# A helical minibinder against an SMI1/KNR4 family protein

A tyrosine on a loop marked one end of the binding site on this SMI1/KNR4 family protein from Escherichia. Beside it lay a largely hydrophobic helical surface with charged edges, faced by helices 2 and 3 of a 72-residue binder. All structures and binding outcomes here were computed, and none was measured.

Target sequence: MSKFPIVKLHEKFTLVSWEPVLDYSGLGQLIKNYFHIAIHDEYLTFVTLMADVELKVMDSSWHIRIWGAAGCSEMNAAYHIQDYIPDALAIGDNEGGKVIFYAEGKEGFGLYLVGFDNVDLDDAVYIAPSLNALLIEGIGAEIFLAA

Starting binder: MKSIEEIEKEIEEVLDKYRDVLKKIVDGMSREEFVELLVKLADAHDESTNEVFKLFVAGLIIELVELWGEKQ

Predicted starting complex, target first:
Amino acid sequence: MSKFPIVKLHEKFTLVSWEPVLDYSGLGQLIKNYFHIAIHDEYLTFVTLMADVELKVMDSSWHIRIWGAAGCSEMNAAYHIQDYIPDALAIGDNEGGKVIFYAEGKEGFGLYLVGFDNVDLDDAVYIAPSLNALLIEGIGAEIFLAA
Amino acid sequence: MKSIEEIEKEIEEVLDKYRDVLKKIVDGMSREEFVELLVKLADAHDESTNEVFKLFVAGLIIELVELWGEKQ
């Protein structure tokens, strides 16, 4: 069984589950469909190594899930993310009705959180400047506790 | 006959041996050229029925992305 590749996961997170990448159709499709959005390099790295990753936040019952490439394409299409925020890319969720996405928001470019039922950048909450800032440095982890 | 794990390790060793050449290639690429290469490698991986070829392409994708990340 493959080892979980994030060796420096911040102590605020506990790994619940993860999936290895078994094929690359998801990566190819993600790039083909969302190339124009300039997929963030840290997320590109993530999806070459891992599919879905689920983490527990700060010993709470709150979870976050970061989607693999196939899930990313499916969820962005299913929830019409780009119809509401054209340059955003959704990359995960809180397993409680909120979507995690990269966008240029009020705090600049970074990760934001908003409800799937109201995908609107004006209502989005800033999480962190990047995926590594969140997962390795722990920046913005507390945002998920208020969700 | 070698196990999957032995083949994967040998592939990693080969890719490590040529790491400097791969780095020079990646360093010379624009982002658009790089992601186009990834799409082609992903397609090649998934279209193949040759397990050793698939393992090699997967290893190559991982190493190229690592090298790309070092460029930044």

Each step made replacements in the current lead, the best binder up to that point.

## The two contact helices

Step 1 tried R31K/L38I/A42D/D46S in helix 2. R31 had bonded to the target's I39 backbone and D41, L38 had touched target I31 and L44, and A42 and D46 had met the target's Y24 loop. What these replacements produced was much weaker predicted binding. No reliable pose emerged, so the loss could not be traced to any one of them.

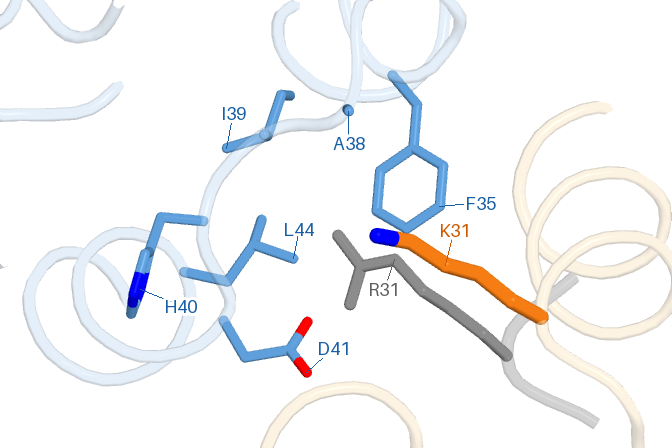
R31K near target I39 and D41, with the old side chain gray, the new one orange and target residues blue. In every panel, a dashed line is a polar contact in that particular model; the description keeps to bonds found in a majority of the models.

Step 2 evaluated L38F/I61L/V65T/W68R. L38 had rested on target I31 and L44, while in helix 3, I61 had touched target Y24 and T48, V65 target T45 and T48, and W68 target D41. This binder was predicted to bind more weakly than the current lead. Its placement was uncertain, leaving the cause open, and the starting design stayed.

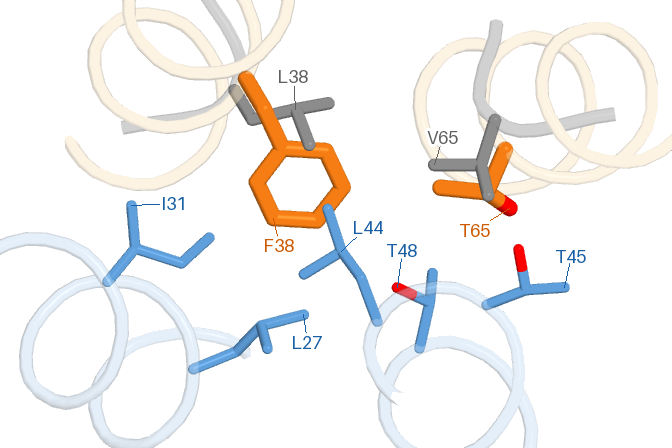
L38F and V65T near target I31, L44, T45 and T48.

## Along helix 2

In step 3, binding was assessed for V35H, which replaced a valine lying against target I31 and F35. The variant bound more strongly in the prediction and became the current lead. H35 kept only target I31, and binder R31 lost its backbone hydrogen bond, so the contacts did not explain the gain.

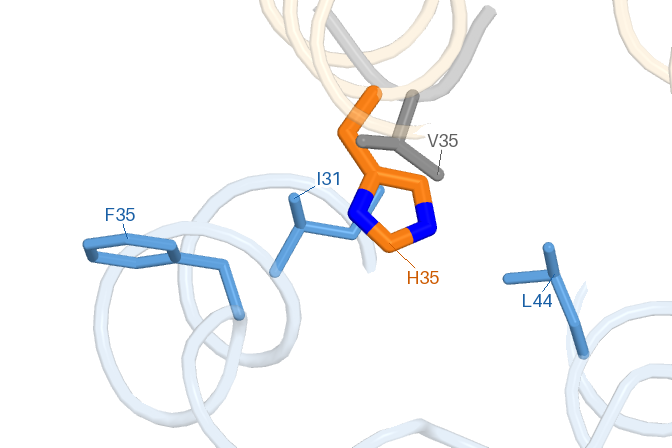
V35H beside target I31, F35 and L44.

Step 4, H45Q, changed a histidine that had leaned on target D23 and Y24. Predicted affinity was far higher, and the replacement was kept. Q45 still touched target Y24 and hydrogen-bonded to the backbone of target L22 and Y24, while binder D46 gave up its backbone bonds and its contact with that tyrosine. The flexible glutamine amide, both donor and acceptor, probably suited the exposed loop backbone better.

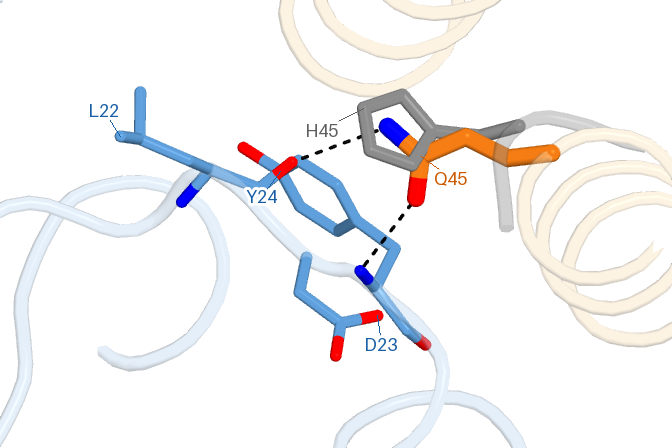
H45Q beside target L22, D23 and Y24.

Step 5 made A42S, at an alanine resting on target Y24. What it produced was essentially unaltered predicted binding, and alanine stayed. Serine touched the same tyrosine, its hydroxyl apparently adding little.

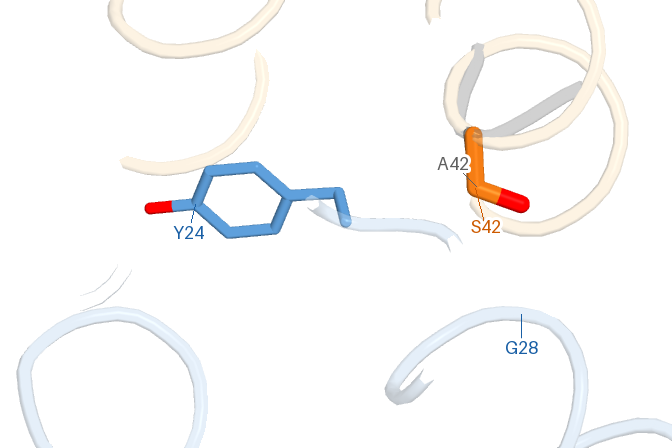
A42S beside target Y24 and G28.

Step 6 evaluated V39L, where valine had contacted target I31 and K32. This binder was modelled to bind more weakly than the current lead. Leucine met target G28 and K32 but left I31, and binder D43 lost its salt bridge to target K32. The longer side chain probably fitted this space less well.

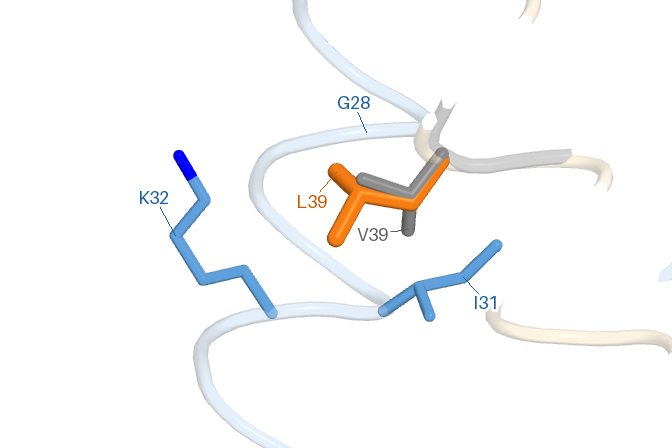
V39L beside target G28, I31 and K32.

## The hydrophobic patch and its surroundings

In step 7, binding was assessed for K24E/E32K/H35L/K54R. Of the old residues, only H35 had a steady contact at this point, with target I31. The variant was predicted to bind more strongly, and all four replacements were carried forward. L35 covered target I31 and F35, binder K32 also reached F35, R54 grazed target D23, and binder R31 regained its bond to the target's I39 backbone. Better burial of the phenylalanine may have helped, although no replacement was tested alone.

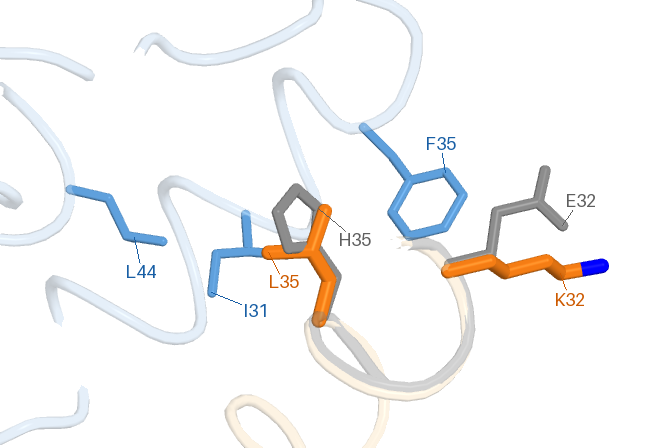
H35L and E32K near target I31, F35 and L44.

Step 8 tried K32R/L35I/L38E/V65I. The first three positions had together covered target I31, F35 and L44, and V65 had met target T45 and T48. Predicted affinity was far lower than the current lead's. No dependable pose was found; burying a glutamate at position 38 was a plausible but unproven cause.

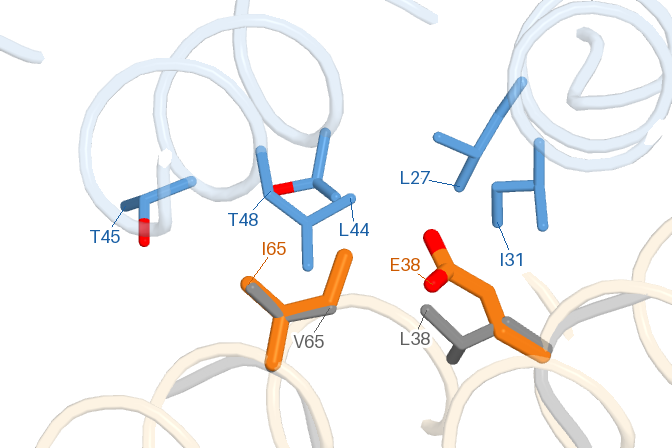
V65I and L38E near target I31, L44, T45 and T48, with the variant laid onto the earlier design's pose.

Step 9 made T49S, at a binder loop residue without steady target contact. It produced about the same predicted binding and was not kept. Serine made no lasting contact either, which likely explained the indifference.

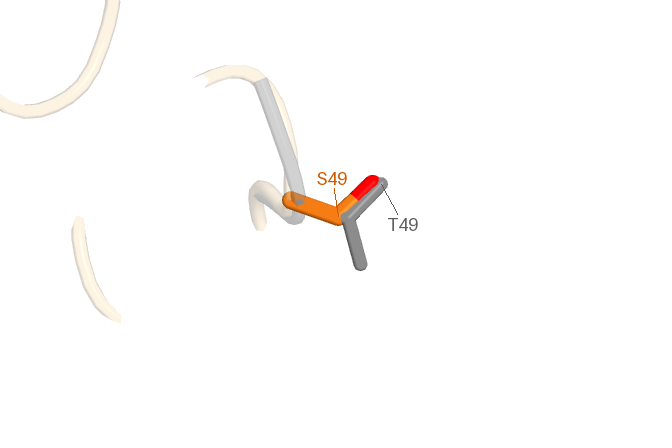
T49S, with no target residue close enough to be drawn.

## The ends of helix 2

Step 10 evaluated R31E/K32E/L35V/Q45A. R31 had bonded to target I39 and D41, binder K32 and L35 had covered target F35, and Q45 had held the tyrosine loop. This binder was expected to bind far more weakly than the current lead. The pose shifted: E31 met target F35 and H36, and helix 1 reached target K3 and F4. The salt bridges to target D41 and K32 disappeared, as did the hydrogen bonds from position 45. Charge reversal near target D41 and removal of the amide may both have contributed.

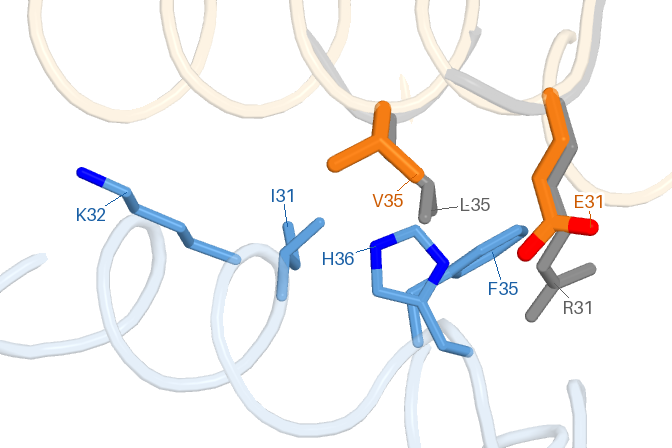
R31E and L35V near target I31, F35 and H36, with the old binder laid onto the new pose.

In step 11, binding was assessed for E8K/S30T/R31K/G59L. Only R31 had steadily engaged the target, at D41 and the I39 backbone. The variant bound more strongly in the model and became the current lead. K31 preserved both interactions and added packing and a backbone hydrogen bond at target A38, which binder L35 now touched too. The other new residues made no steady contact. Lysine may have fitted this loop better, but it was never tested alone and had also been part of the much weaker variant of step 1.

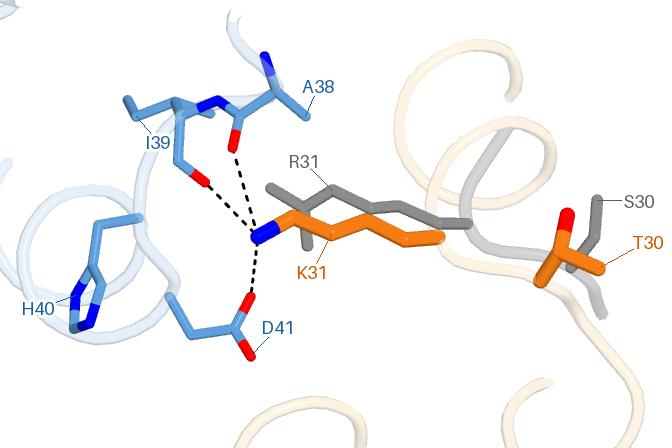
R31K and S30T near target A38, I39, H40 and D41.

## Helix 3 and its partner helix

Step 12, F53I, changed a helix 3 residue with no steady target contact. Predicted affinity was similar to the current lead's, and phenylalanine stayed. Isoleucine also found no partner, suggesting that the position mattered little to the interface.

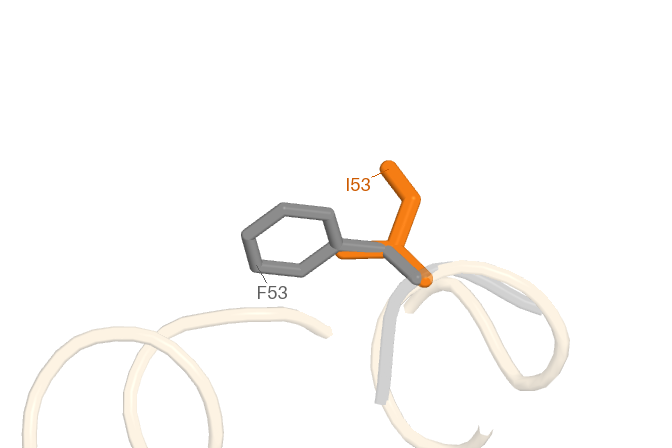
F53I, with no target residue near enough to be shown.

Step 13 made K32R/L35Y/D46M/V65I. Binder K32 had touched target F35, L35 target I31, F35 and A38, D46 target S25, and V65 target L44, T45 and T48. What the set produced was much weaker predicted binding. Y35 gained a hydrogen bond to the target's I39 backbone, but binder positions 38 and 65 both lost target L44, and Q45 lost its bond to target L22. The bulkier side chains may together have unseated the helices.

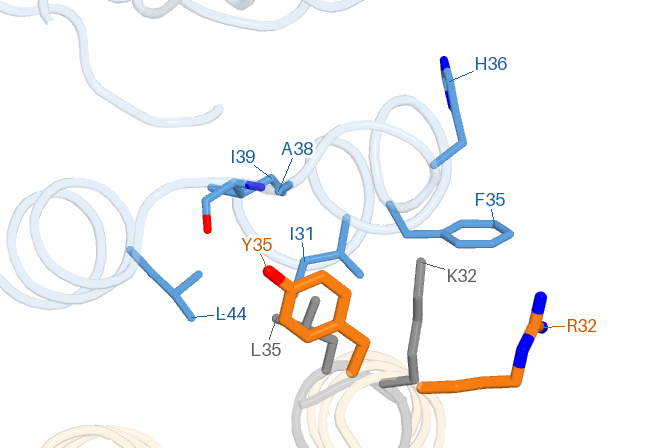
L35Y and K32R near target I31, F35 and I39.

Step 14 evaluated L35P/D43Q/A58M/Q72R. L35 had sat on the hydrophobic patch, D43 had paired with target K32, A58 had touched target Y24, and Q72 had brushed target D41. This binder was computed to bind far more weakly than the current lead. It could not be placed with confidence. Proline may have disrupted helix 2, though losing a charge pair or crowding the tyrosine could also have mattered.

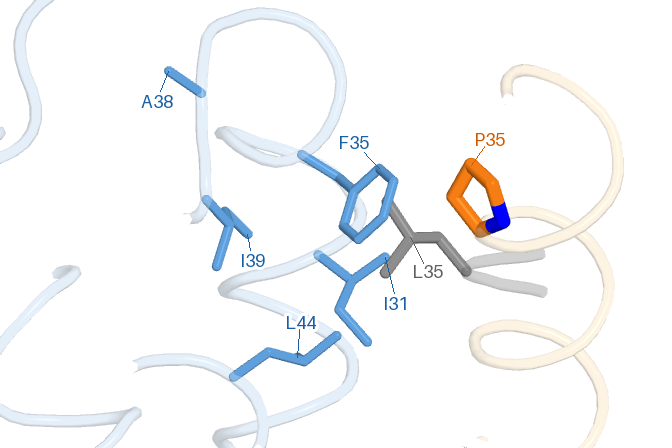
L35P near target I31, F35 and A38.

In step 15, binding was assessed for V65L, at the valine against target L44, T45 and T48. The variant was predicted to bind less strongly than the current lead. Leucine lost target T45, and binder L35, L38 and I62 lost target A38, L44 and T48 respectively. Its extra length probably disturbed packing across both helices.

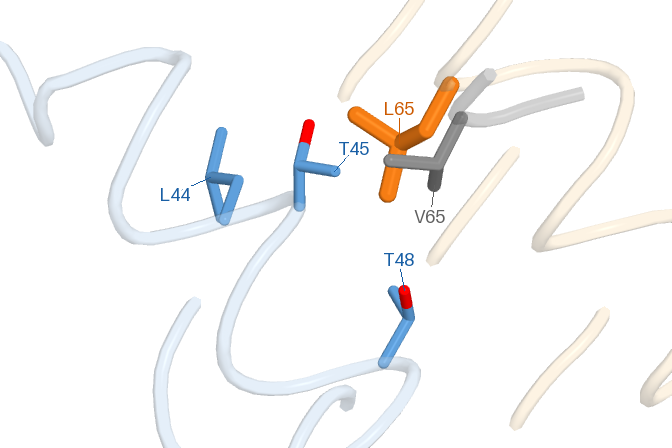
V65L beside target L44, T45 and T48.

Step 16 tried K31E/L35G/Q45L/A58L. K31 had held target A38, I39 and D41, L35 had covered the hydrophobic patch, and Q45 and A58 had met target Y24. Predicted affinity was far lower than the current lead's. No trustworthy pose was available, but removing the hydrogen-bonding groups at both ends of helix 2 was a possible reason.

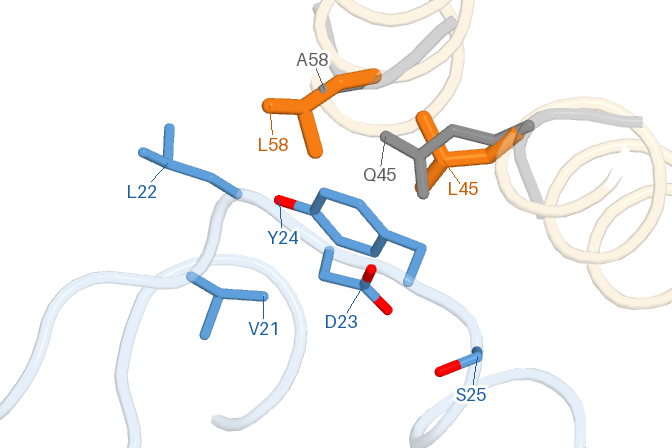
Q45L and A58L near target L22, D23 and Y24, with the variant laid onto the earlier design's pose.

## The whole interface

The best design came from step 11, with a confidently modelled interface and far stronger predicted binding than the start.

Final binder: MKSIEEIKKEIEEVLDKYRDVLKEIVDGMTKKEFLELLVKLADAQDESTNEVFRLFVALLIIELVELWGEKQ

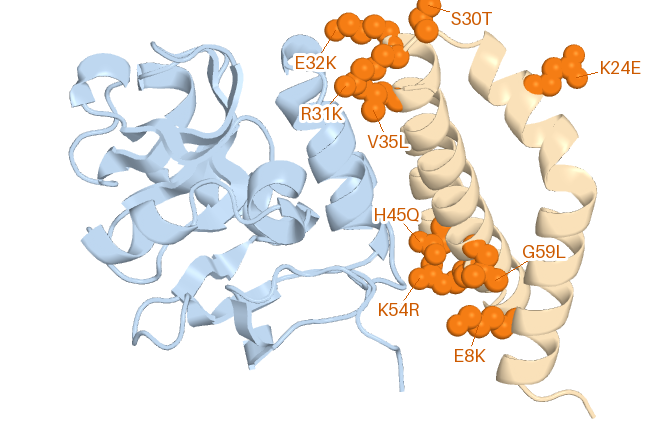
The final complex, with the target pale blue, the binder pale orange and side chains that differ from the start as orange spheres.

The predictions favored a hydrophobic centre held between two polar anchors. At one end, binder Q45, the clearest single gain, hydrogen-bonded to the backbone of the target's Y24 loop. At the other, a positive residue at binder position 31, lysine in the best design, met target D41 and the neighbouring backbone. Between them, binder L35, L38 and V39 covered the target's I31, F35 and L44 patch, while binder I62 and V65 lay along the helix bearing target T48. Small residues at binder positions 42 and 58 joined I61 around the tyrosine. At the rim, binder D43 and R54 paired with target K32 and D23, and binder W68 bonded to target D41.

The predictions disfavored lengthening the valines at binder positions 39 and 65 to leucine. With less certainty, because these replacements came in groups, they also argued against acids at binder positions 31, 38 and 42, proline, glycine or tyrosine at 35, bulk at 58, and loss of the amide at 45.